How does a binder grip a site made of exposed strands, with little in the way of charge to guide it? Strands offer backbone groups that need well-aligned hydrogen-bond partners, set among greasy side chains that need covering. That is the problem posed by this gamma-butyrobetaine hydroxylase-like N-terminal domain-containing protein from Ignavibacteria, and our binder is a nanobody.

The target: MLPITIKVKEGKFLFVEWDDKTTNAIKLKNLRHFCPCASCKSDREQYSKSYIPIFNDDQVTLSDIEVIGHYAVKIIWKDGHAAGIYEFGFLKQLSDKNQK

The starting nanobody: QVQLVESGGGLVQAGGSLRLSCAASGSDLKATEDGWYRQAPGKQRDFLAVIDKDGTTEYADSVKGRFTISRDNAKNTAYLQMNSLKVEDTAVYYCAAYFSGGTIELYWGQGTQVTVSS

Backbone model:
Amino acid sequence: MLPITIKVKEGKFLFVEWDDKTTNAIKLKNLRHFCPCASCKSDREQYSKSYIPIFNDDQVTLSDIEVIGHYAVKIIWKDGHAAGIYEFGFLKQLSDKNQK
Amino acid sequence: QVQLVESGGGLVQAGGSLRLSCAASGSDLKATEDGWYRQAPGKQRDFLAVIDKDGTTEYADSVKGRFTISRDNAKNTAYLQMNSLKVEDTAVYYCAAYFSGGTIELYWGQGTQVTVSS
């Protein structure tokens, strides 16, 4: 499953259109909260399930987004965090969790 | 609007070689990722190879060592060199490319037929 279009909408959402014609909107704060890099994973494992992170604006503003090898995107945040490689399957999973 | 056009397909004997080209037009932006796929009759489209803007490549196991993806940034063109072709390589070959210019967008070519005869 490949994304056809990826763009930021309203400064708040990553909008993804998939090749099966479904579309998803992912809140940027959720995209940051569930960053799959080792540091972010470790941080989440240390907190309770009810933890709700508070991000400053730079932590949830995209600076850039790159496709990696037709299987993932790399997200570069305005605060300089750029360690997250979001596989397309994970990106789809993340939108399903937040849209259902 | 970006258009991708494949060329270089045709009929070739088993053991032979073909070079496919994928030329992009309709944008001043260069592709950030180029990939090749193929679809045999009655089968799903299969990933073959990808090259990123830095020249890093990945290949499907079925073609590794026989196929080589490359890119000419000046021509905005990707290539697939196919060597040691087998009858099972017979398929329609598609290029796909991601472009970035504020929005990430995927474009596909129309496909080019490759037929490998024994």
């Amino acid at each position: 499953m490949l994304p056809i279009t990826i763009k930021v909408k309203e400064g708040k959402f990553l909008f993804v259109e998939w090749d099966d014609k479904t579309t998803n909107a992912i809140k940027l704060k959720n995209l940051r909260h569930f960053c799959p890099c080792a540091s972010c994973k470790s941080d989440r494992e240390q907190y309770s399930k009810s933890y709700i992170p508070i991000f400053n604006d730079d932590q949830v503003t995209l600076s850039d987004i790159e496709v990696i090898g037709h299987y993932a995107v790399k997200i570069i945040w305005k605060d300089g965090h750029a360690a997250g490689i979001y596989e397309f399957g994970f990106l789809k999973q993340l939108s399903d969790k937040n849209q259902k | 609007q970006v258009q991708l056009v494949e060329s270089g397909g045709g009929l070739v004997q088993a053991g032979g070689s073909l070079r496919l080209s994928c030329a992009a037009s309709g944008s001043d932006l260069k592709a950030t990722e180029d990939g090749w796929y193929r679809q045999a009759p009655g089968k799903q489209r299969d990933f073959l190879a990808v090259i990123d803007k830095d020249g890093t490549t990945e290949y499907a196991d079925s073609v590794k060592g026989r196929f080589t993806i490359s890119r000419d940034n000046a021509k905005n063109t990707a290539y697939l060199q196919m060597n040691s072709l087998k009858v099972e390589d017979t398929a329609v070959y598609y290029c796909a490319a991601y472009f970035s210019g504020g929005t990430i967008e995927l474009y596909w070519g129309q496909g080019t037929q490759v037929t490998v005869s024994s």

Residues are numbered sequentially along each chain, without an antibody numbering scheme. Every structure and binding effect here comes from computation, not from measurement.

At the start, the binder's CDR3 loop pairs backbone to backbone with the target's I4 and I6, while CDR1 and CDR2 face the target's stretch from E66 to H70. Each mutant is made from the best binder so far, the working design, and compared with it.

## Tyrosine at 98

What does Y98->F do to recognition of the target? Predicted recognition suffers badly. In CDR3, Y98 packs against the target's P3, V67 and H70 and hydrogen-bonds to the backbone of P3. Phenylalanine keeps the ring and lacks only the hydroxyl, yet the mutant finds no reliable way to dock. That suggests the hydroxyl helps anchor the loop, so we keep the tyrosine.

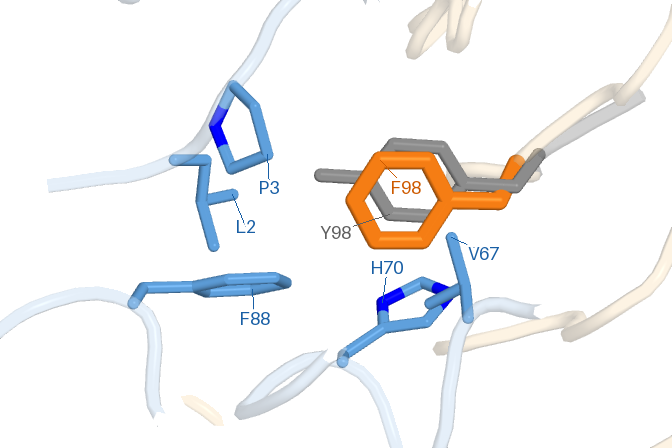
Y98->F laid onto the earlier pose near the target's P3, V67 and H70, with the old side chain gray, the new one orange and target residues blue. Here and below, any dashes link polar atoms that lie close in one sampled model; only those that persist from model to model count as bonds in the text.

## Positions 33 and 104

Tighter, looser or the same with E33->A and I104->L? About the same, by prediction. In CDR1, alanine still touches the target's V67 but gives up H70 and a hydrogen bond to the G69 backbone. In CDR3, leucine keeps the backbone bond to the target's I6 and most of the packing.

Elsewhere, the binder's T32 gains a backbone partner in the target's V67, its D54 comes near the like-charged target residue E66, and its L106 leaves the target's L2. Gains and losses may cancel, and neither mutation is kept.

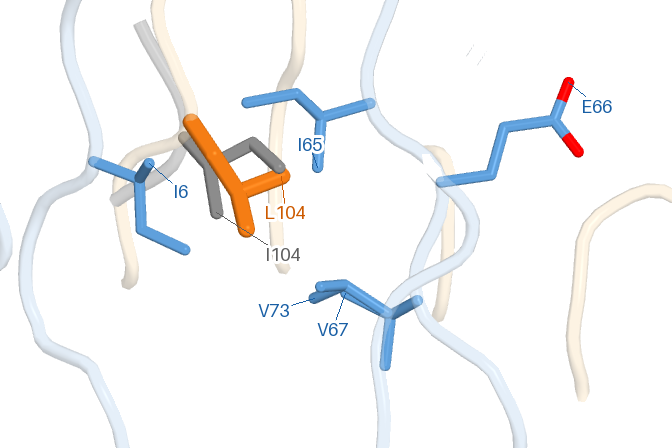
I104->L beside the target's I6, I65, E66 and V67.

## Two phenylalanines in CDR3

Do S100->F and I104->F leave affinity intact? No, predicted affinity drops sharply. Serine only grazes the target's I65, and its replacement only grazes D64. F104 retains the backbone bond to the target's I6 and packs on I6, I65 and V67, losing E66. Such small changes do not explain the drop, though a rigid ring may fit poorly between the target's strands. We keep neither.

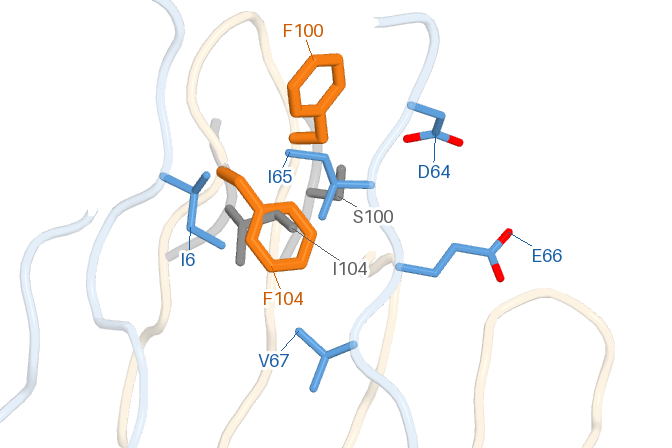
S100->F and I104->F with the target's I6, D64, I65 and V67.

## Positions 35 and 106

Do G35->N and L106->Q weaken the interaction? Yes, greatly, in the prediction, and no convincing complex forms. G35 in CDR1 sits just within reach of the target's H70, while L106 in CDR3 covers the target's L2 and I4. Asparagine may crowd a spot that had no side chain, and glutamine brings a polar amide to a greasy patch. Either could be responsible, and both are discarded.

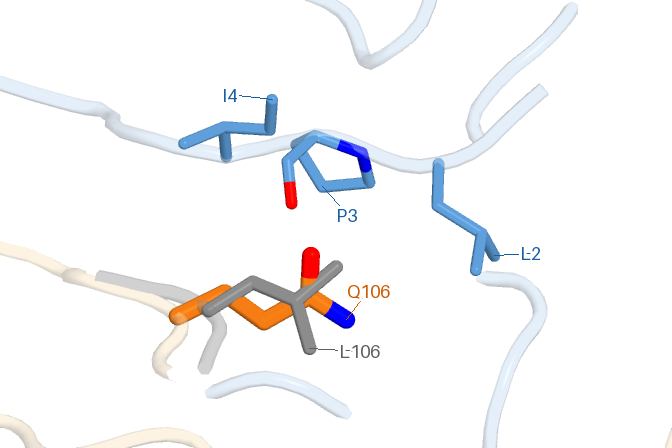
L106->Q beside the target's L2, P3 and I4.

## Neighbours at 104 and 105

Is the mutant with I104->L and E105->Q the better binder? Yes, it is predicted to be better. E105 hardly meets the target, whereas glutamine hydrogen-bonds to the target's T5 and the backbone of I4. An amide can donate hydrogen bonds, which a carboxylate cannot. L104 keeps its backbone bond to the target's I6 and packs on I6 and V67.

The binder's E58 and S100 also gain hydrogen bonds, to the target's H70 and D64 respectively. Glutamine is an appealing explanation, but it is not tested alone. The pair becomes the working design.

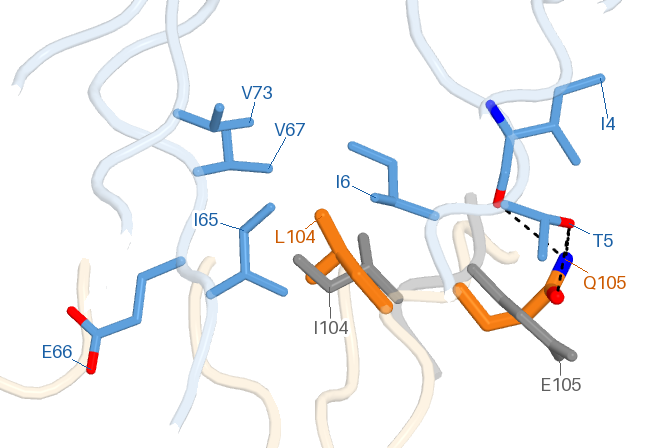
I104->L and E105->Q with the target's I4, T5, I6 and V67.

## Valine at 50

How does V50->F affect recognition? Modelled recognition suffers greatly. Both side chains at this CDR2 position rest against the target's G69, so the ring finds no new partner, and the binder's E58 loses its hydrogen bond to the target's H70. The extra bulk probably stops this loop of the target from seating closely. Valine stays.

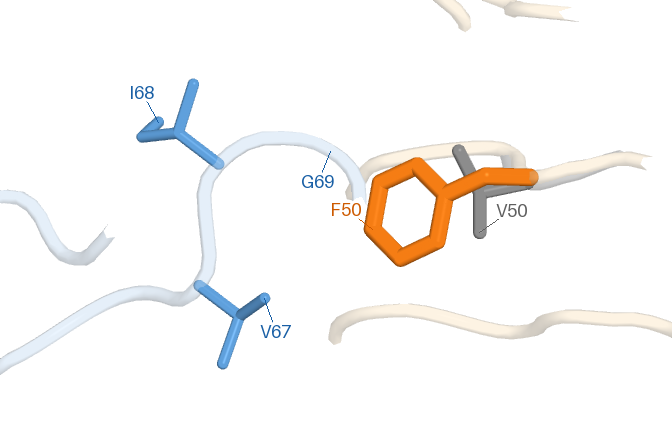
V50->F beside the target's V67, I68 and G69.

## Glutamate at 58

What is the verdict on E58->N: tighter, looser or the same? Looser, as computed. This CDR2 glutamate hydrogen-bonds to the target's H70, and asparagine makes no lasting contact at all. Being shorter and uncharged, it presumably lacks the reach or the pull to hold the histidine. We keep glutamate.

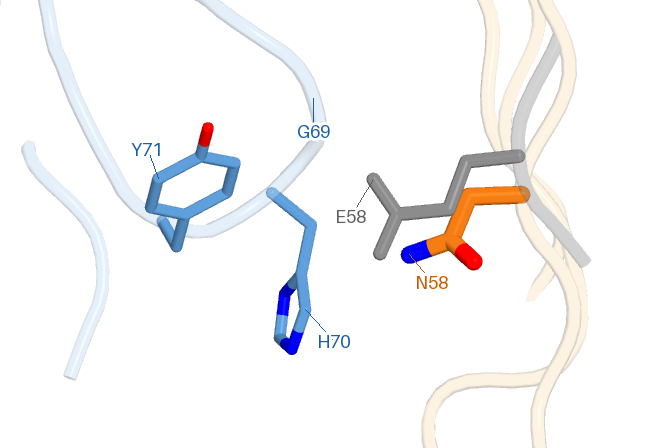
E58->N near the target's G69, H70 and Y71.

## Positions 104 and 106

Does affinity survive L104->V with L106->K? No, it is predicted to fall steeply. Both backbone bonds persist, and V104 still packs on the target's I6 and V67, adding I65. But K106 touches only the target's I4, and the binder's W108 lets go of the target's L2 as well. The binder's E33 and S100 also lose contacts, with the target's V67 and D64. Uncovering L2 is a plausible cost, although valine may share the blame. Both leucines stay.

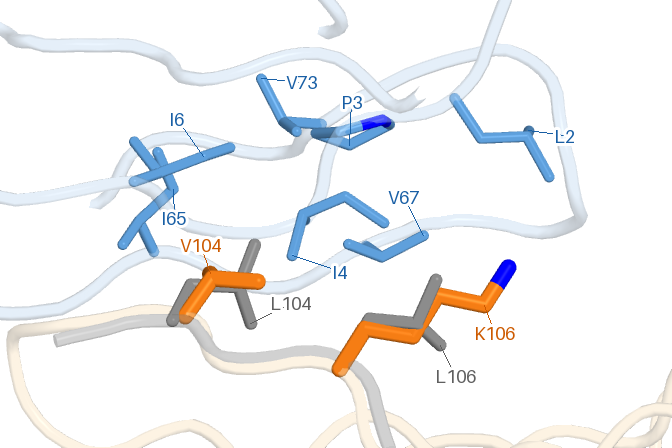
L104->V and L106->K with the target's L2, I4, I6, I65 and V67.

## Lysine at 30

Does K30->I weaken the interaction? No, the modelled interaction is essentially unaffected. Neither side chain at this CDR1 position holds on to the target, which probably explains why trading a charge for a hydrocarbon matters so little. The binder's L104 slips off the target's V67 at no evident cost. The working design is unchanged.

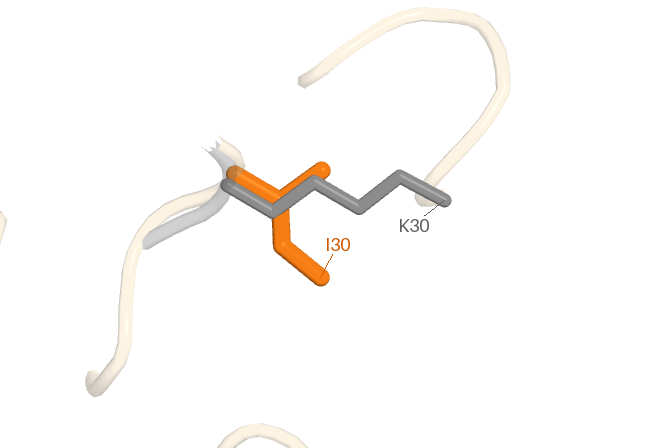
K30->I, with no target residue close enough to be drawn.

## Positions 103 and 105

Do T103->Y and Q105->P make a better binder? No, the prediction is far worse, with no dependable docked arrangement. In the working design, T103 lies against the target's K7 and Q105 hydrogen-bonds to I4 and T5. Proline cannot make those side-chain bonds, and it constrains the backbone in the middle of the paired strand. That is a likely cause, though the bulky tyrosine could contribute. Neither is kept.

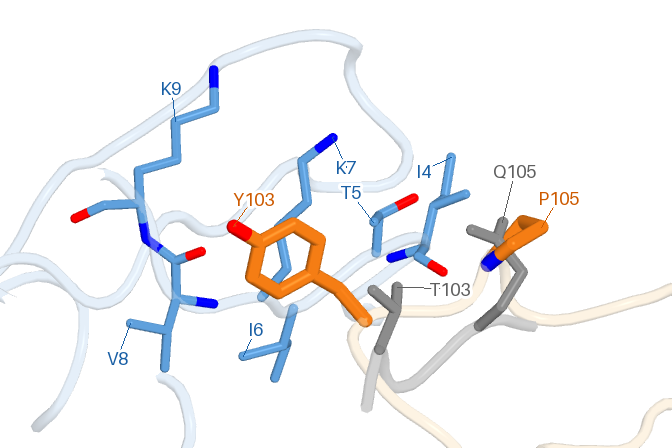
T103->Y and Q105->P laid onto the earlier pose, along the target's I4, T5, I6 and K7.

## Methionine and phenylalanine in CDR3

What happens to recognition with L104->M and L106->F? It is predicted to suffer severely, and the complex becomes uncertain. The two leucines cover the target's I6, V67, L2 and I4 while their backbones pair with its strand. Both replacements are hydrophobic, so greasiness alone seems insufficient, and shape probably counts too. The leucines remain.

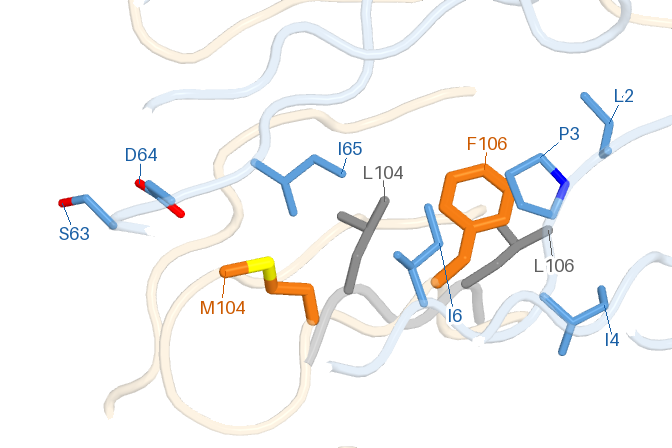
L104->M and L106->F with the target's L2, I4, I6 and I65.

## Rings at 104 and 106

And L104->F with L106->F: tighter, looser or the same? Far looser, by prediction, again without a trustworthy pose. Two rings may be too much for a strand that must lie close to the target's I4 and I6. This mutant shares F106 with the previous one, which casts suspicion there, but F104 has also appeared in a poor mutant. We take neither.

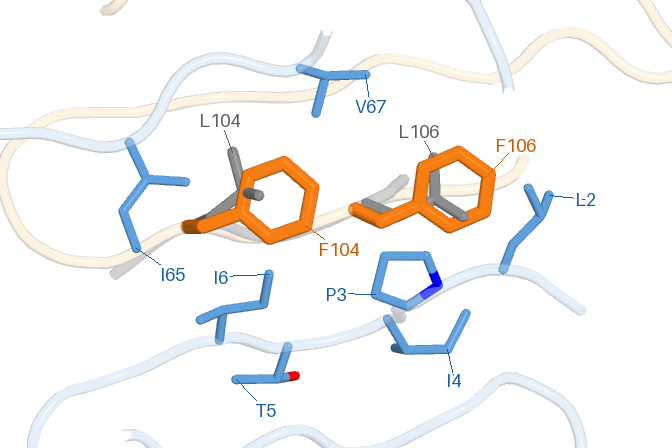
L104->F and L106->F with the target's L2, I4, I6 and V67.

## Threonine at 32

Is affinity left intact by T32->Q? Predicted affinity actually increases. In the working design, this CDR1 threonine has no stable contact. Glutamine reaches the target's second strand at the site, hydrogen-bonding to the backbones of I65 and V67 and packing on E66. A long side chain ending in both a donor and an acceptor suits an exposed strand edge. Here a single mutation earns the credit, and it joins the working design.

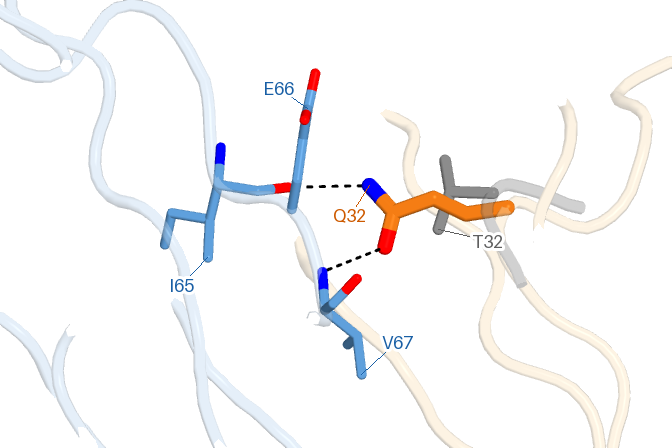
T32->Q beside the target's I65, E66 and V67.

## Two tyrosines in CDR3

Do F99->Y and S100->Y weaken the interaction? No, the computed interaction tightens. S100 merely brushes the target's D64 and I65, whereas tyrosine packs against both. Position 99 stays clear of the target before and after, and the binder's Q32 loses its packing on the target's E66. The added surface at 100 is the likelier source of the gain, but Y99 could help by shaping the loop. Both are carried forward.

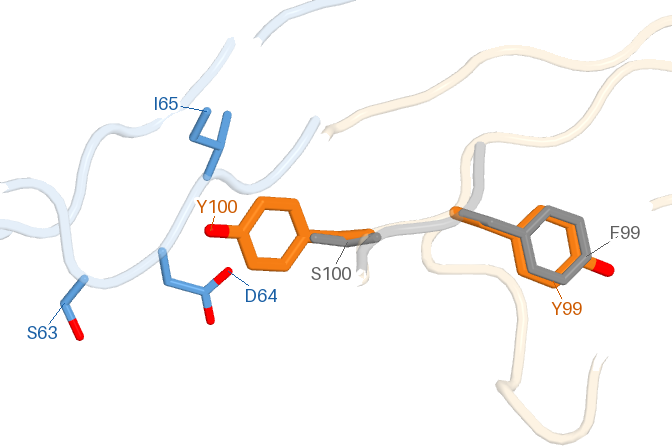
F99->Y and S100->Y near the target's S63, D64 and I65.

## Positions 98 and 103

Is the binder better with Y98->M and T103->W? No, it is predicted to be much worse. Methionine preserves the packing on the target's P3 and V67 but cannot hydrogen-bond to the P3 backbone. Tryptophan lies on the target's K7, just as threonine does. The missing bond echoes Y98->F, although tryptophan's bulk cannot be excluded. Both are dropped.

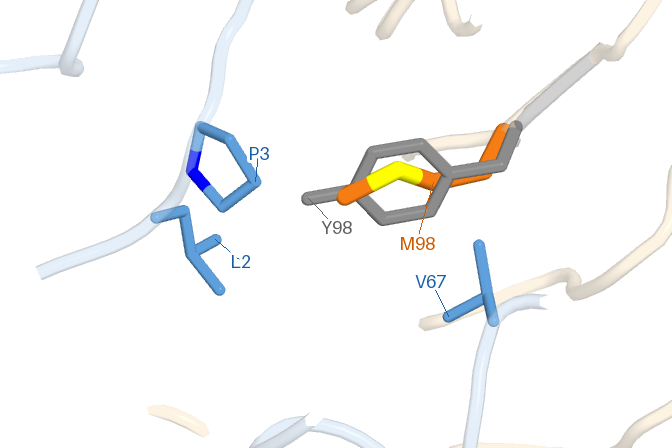
Y98->M beside the target's L2, P3 and V67.

## Arginine at 98

How does recognition fare with Y98->R? It suffers in the prediction, though less than with the other changes here so far. Arginine keeps the hydrogen bond to the target's P3 backbone and touches V67, but no longer packs on P3. The binder's E33 loses its bond to the target's G69, while its Q32 gains packing on the target's E66 and V67. A donor seems to do part of the job, and a donor on a ring does more. Tyrosine stays.

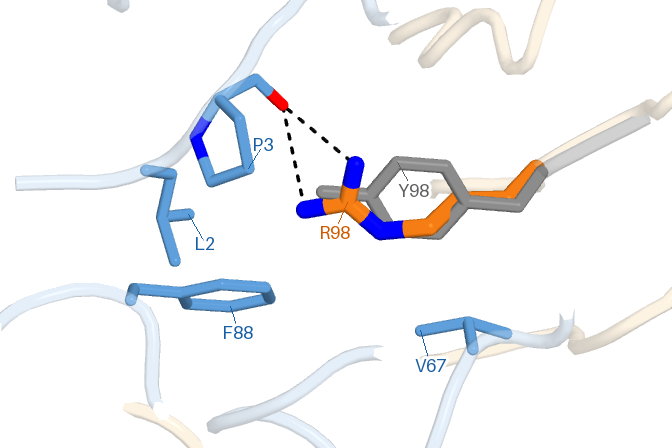
Y98->R with the target's L2, P3, V67 and F88.

## Positions 98 and 100

Tighter, looser or the same for Y98->I with Y100->D? Much looser, as modelled, with no settled binding arrangement. Isoleucine has no donor for the target's P3 backbone, and aspartate replaces a packed ring with a negative charge near the target's D64. Either could be costly, so we retain both tyrosines.

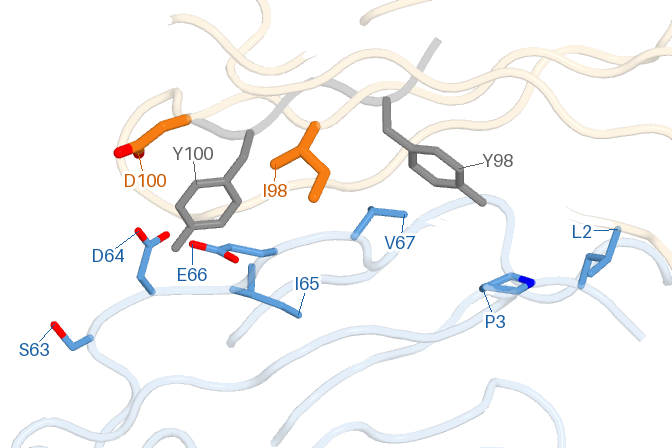
Y98->I and Y100->D with the target's P3, D64, I65 and V67.

## Isoleucine and arginine in CDR3

Do L104->I and Q105->R preserve affinity? No, expected affinity drops a long way. Isoleucine, the starting residue, keeps the contacts with the target's I6 and I65 and adds V67. Arginine only skims the target's I4 and T5, losing glutamine's hydrogen bonds.

The binder's K53 gains a salt bridge to the target's E66, but its E33, E58 and Y100 lose contacts with the target's V67, H70 and D64 respectively. Losing the amide is the likelier cause, though it is not isolated. Neither mutation is kept.

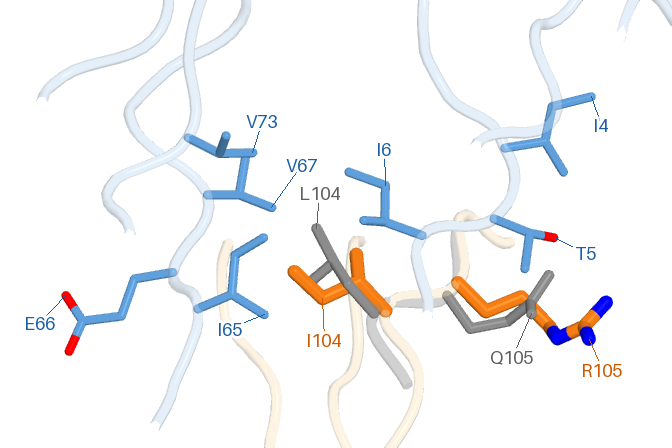
L104->I and Q105->R with the target's I4, T5, I6, I65 and V67.

## Positions 58 and 100

Do E58->F and Y100->H weaken the interaction? Yes, the predicted weakening is large. Phenylalanine gives up the hydrogen bond to the target's H70 and scarcely reaches it. Histidine looks well placed, hydrogen-bonding to the target's D64 and I65 backbone and packing on I65, with small packing shifts elsewhere. Since E58->N alone is also predicted to hurt, position 58 is the stronger suspect. The working design stands.

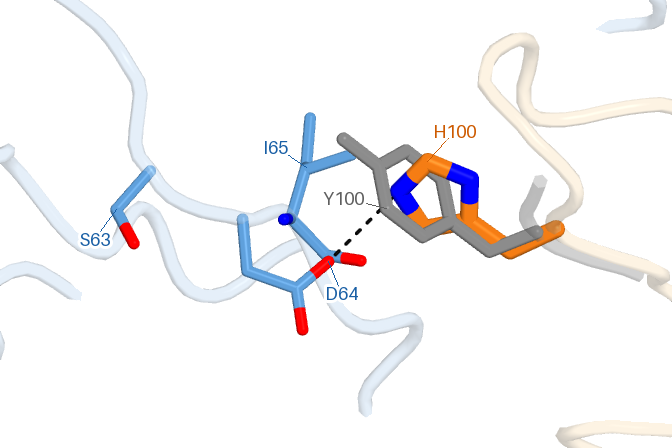
Y100->H beside the target's S63, D64 and I65.

## What this target wants

The best design carries T32->Q, F99->Y, S100->Y, I104->L and E105->Q. It is predicted to bind far better than the starting nanobody, with a confidently modelled interface.

Its sequence: QVQLVESGGGLVQAGGSLRLSCAASGSDLKAQEDGWYRQAPGKQRDFLAVIDKDGTTEYADSVKGRFTISRDNAKNTAYLQMNSLKVEDTAVYYCAAYYYGGTLQLYWGQGTQVTVSS

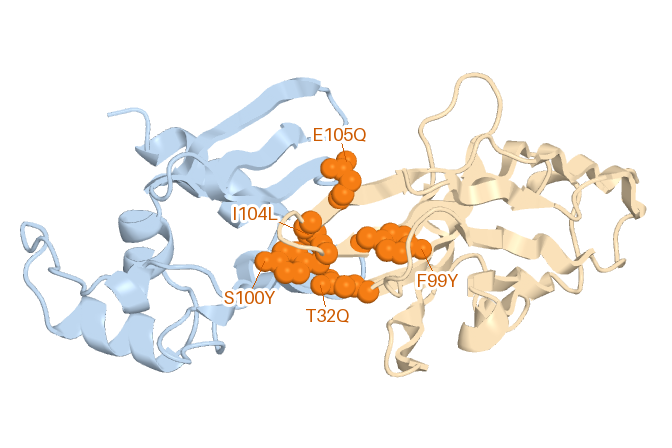
The final complex, with the target pale blue, the binder pale orange and side chains that differ from the start shown as orange spheres.

The predictions favor a CDR3 that pairs with the target's I4 and I6, with leucines at 104 and 106 covering I6, I65, L2 and I4, and glutamine between them bonding to I4 and T5. They favor side chains that satisfy exposed target backbone: tyrosine at 98 for P3, and glutamine at 32 for I65 and V67. Around that core, they favor tyrosine at 100 against the target's D64 and I65, glutamate at 58 for H70, and a compact valine at 50 against G69.

They disfavor replacing Y98, shortening E58 to asparagine or putting a ring at 50. On the weaker evidence of paired mutations, the things to avoid are rings at 103, 104 or 106, polar or charged side chains at 106, and proline or arginine at 105.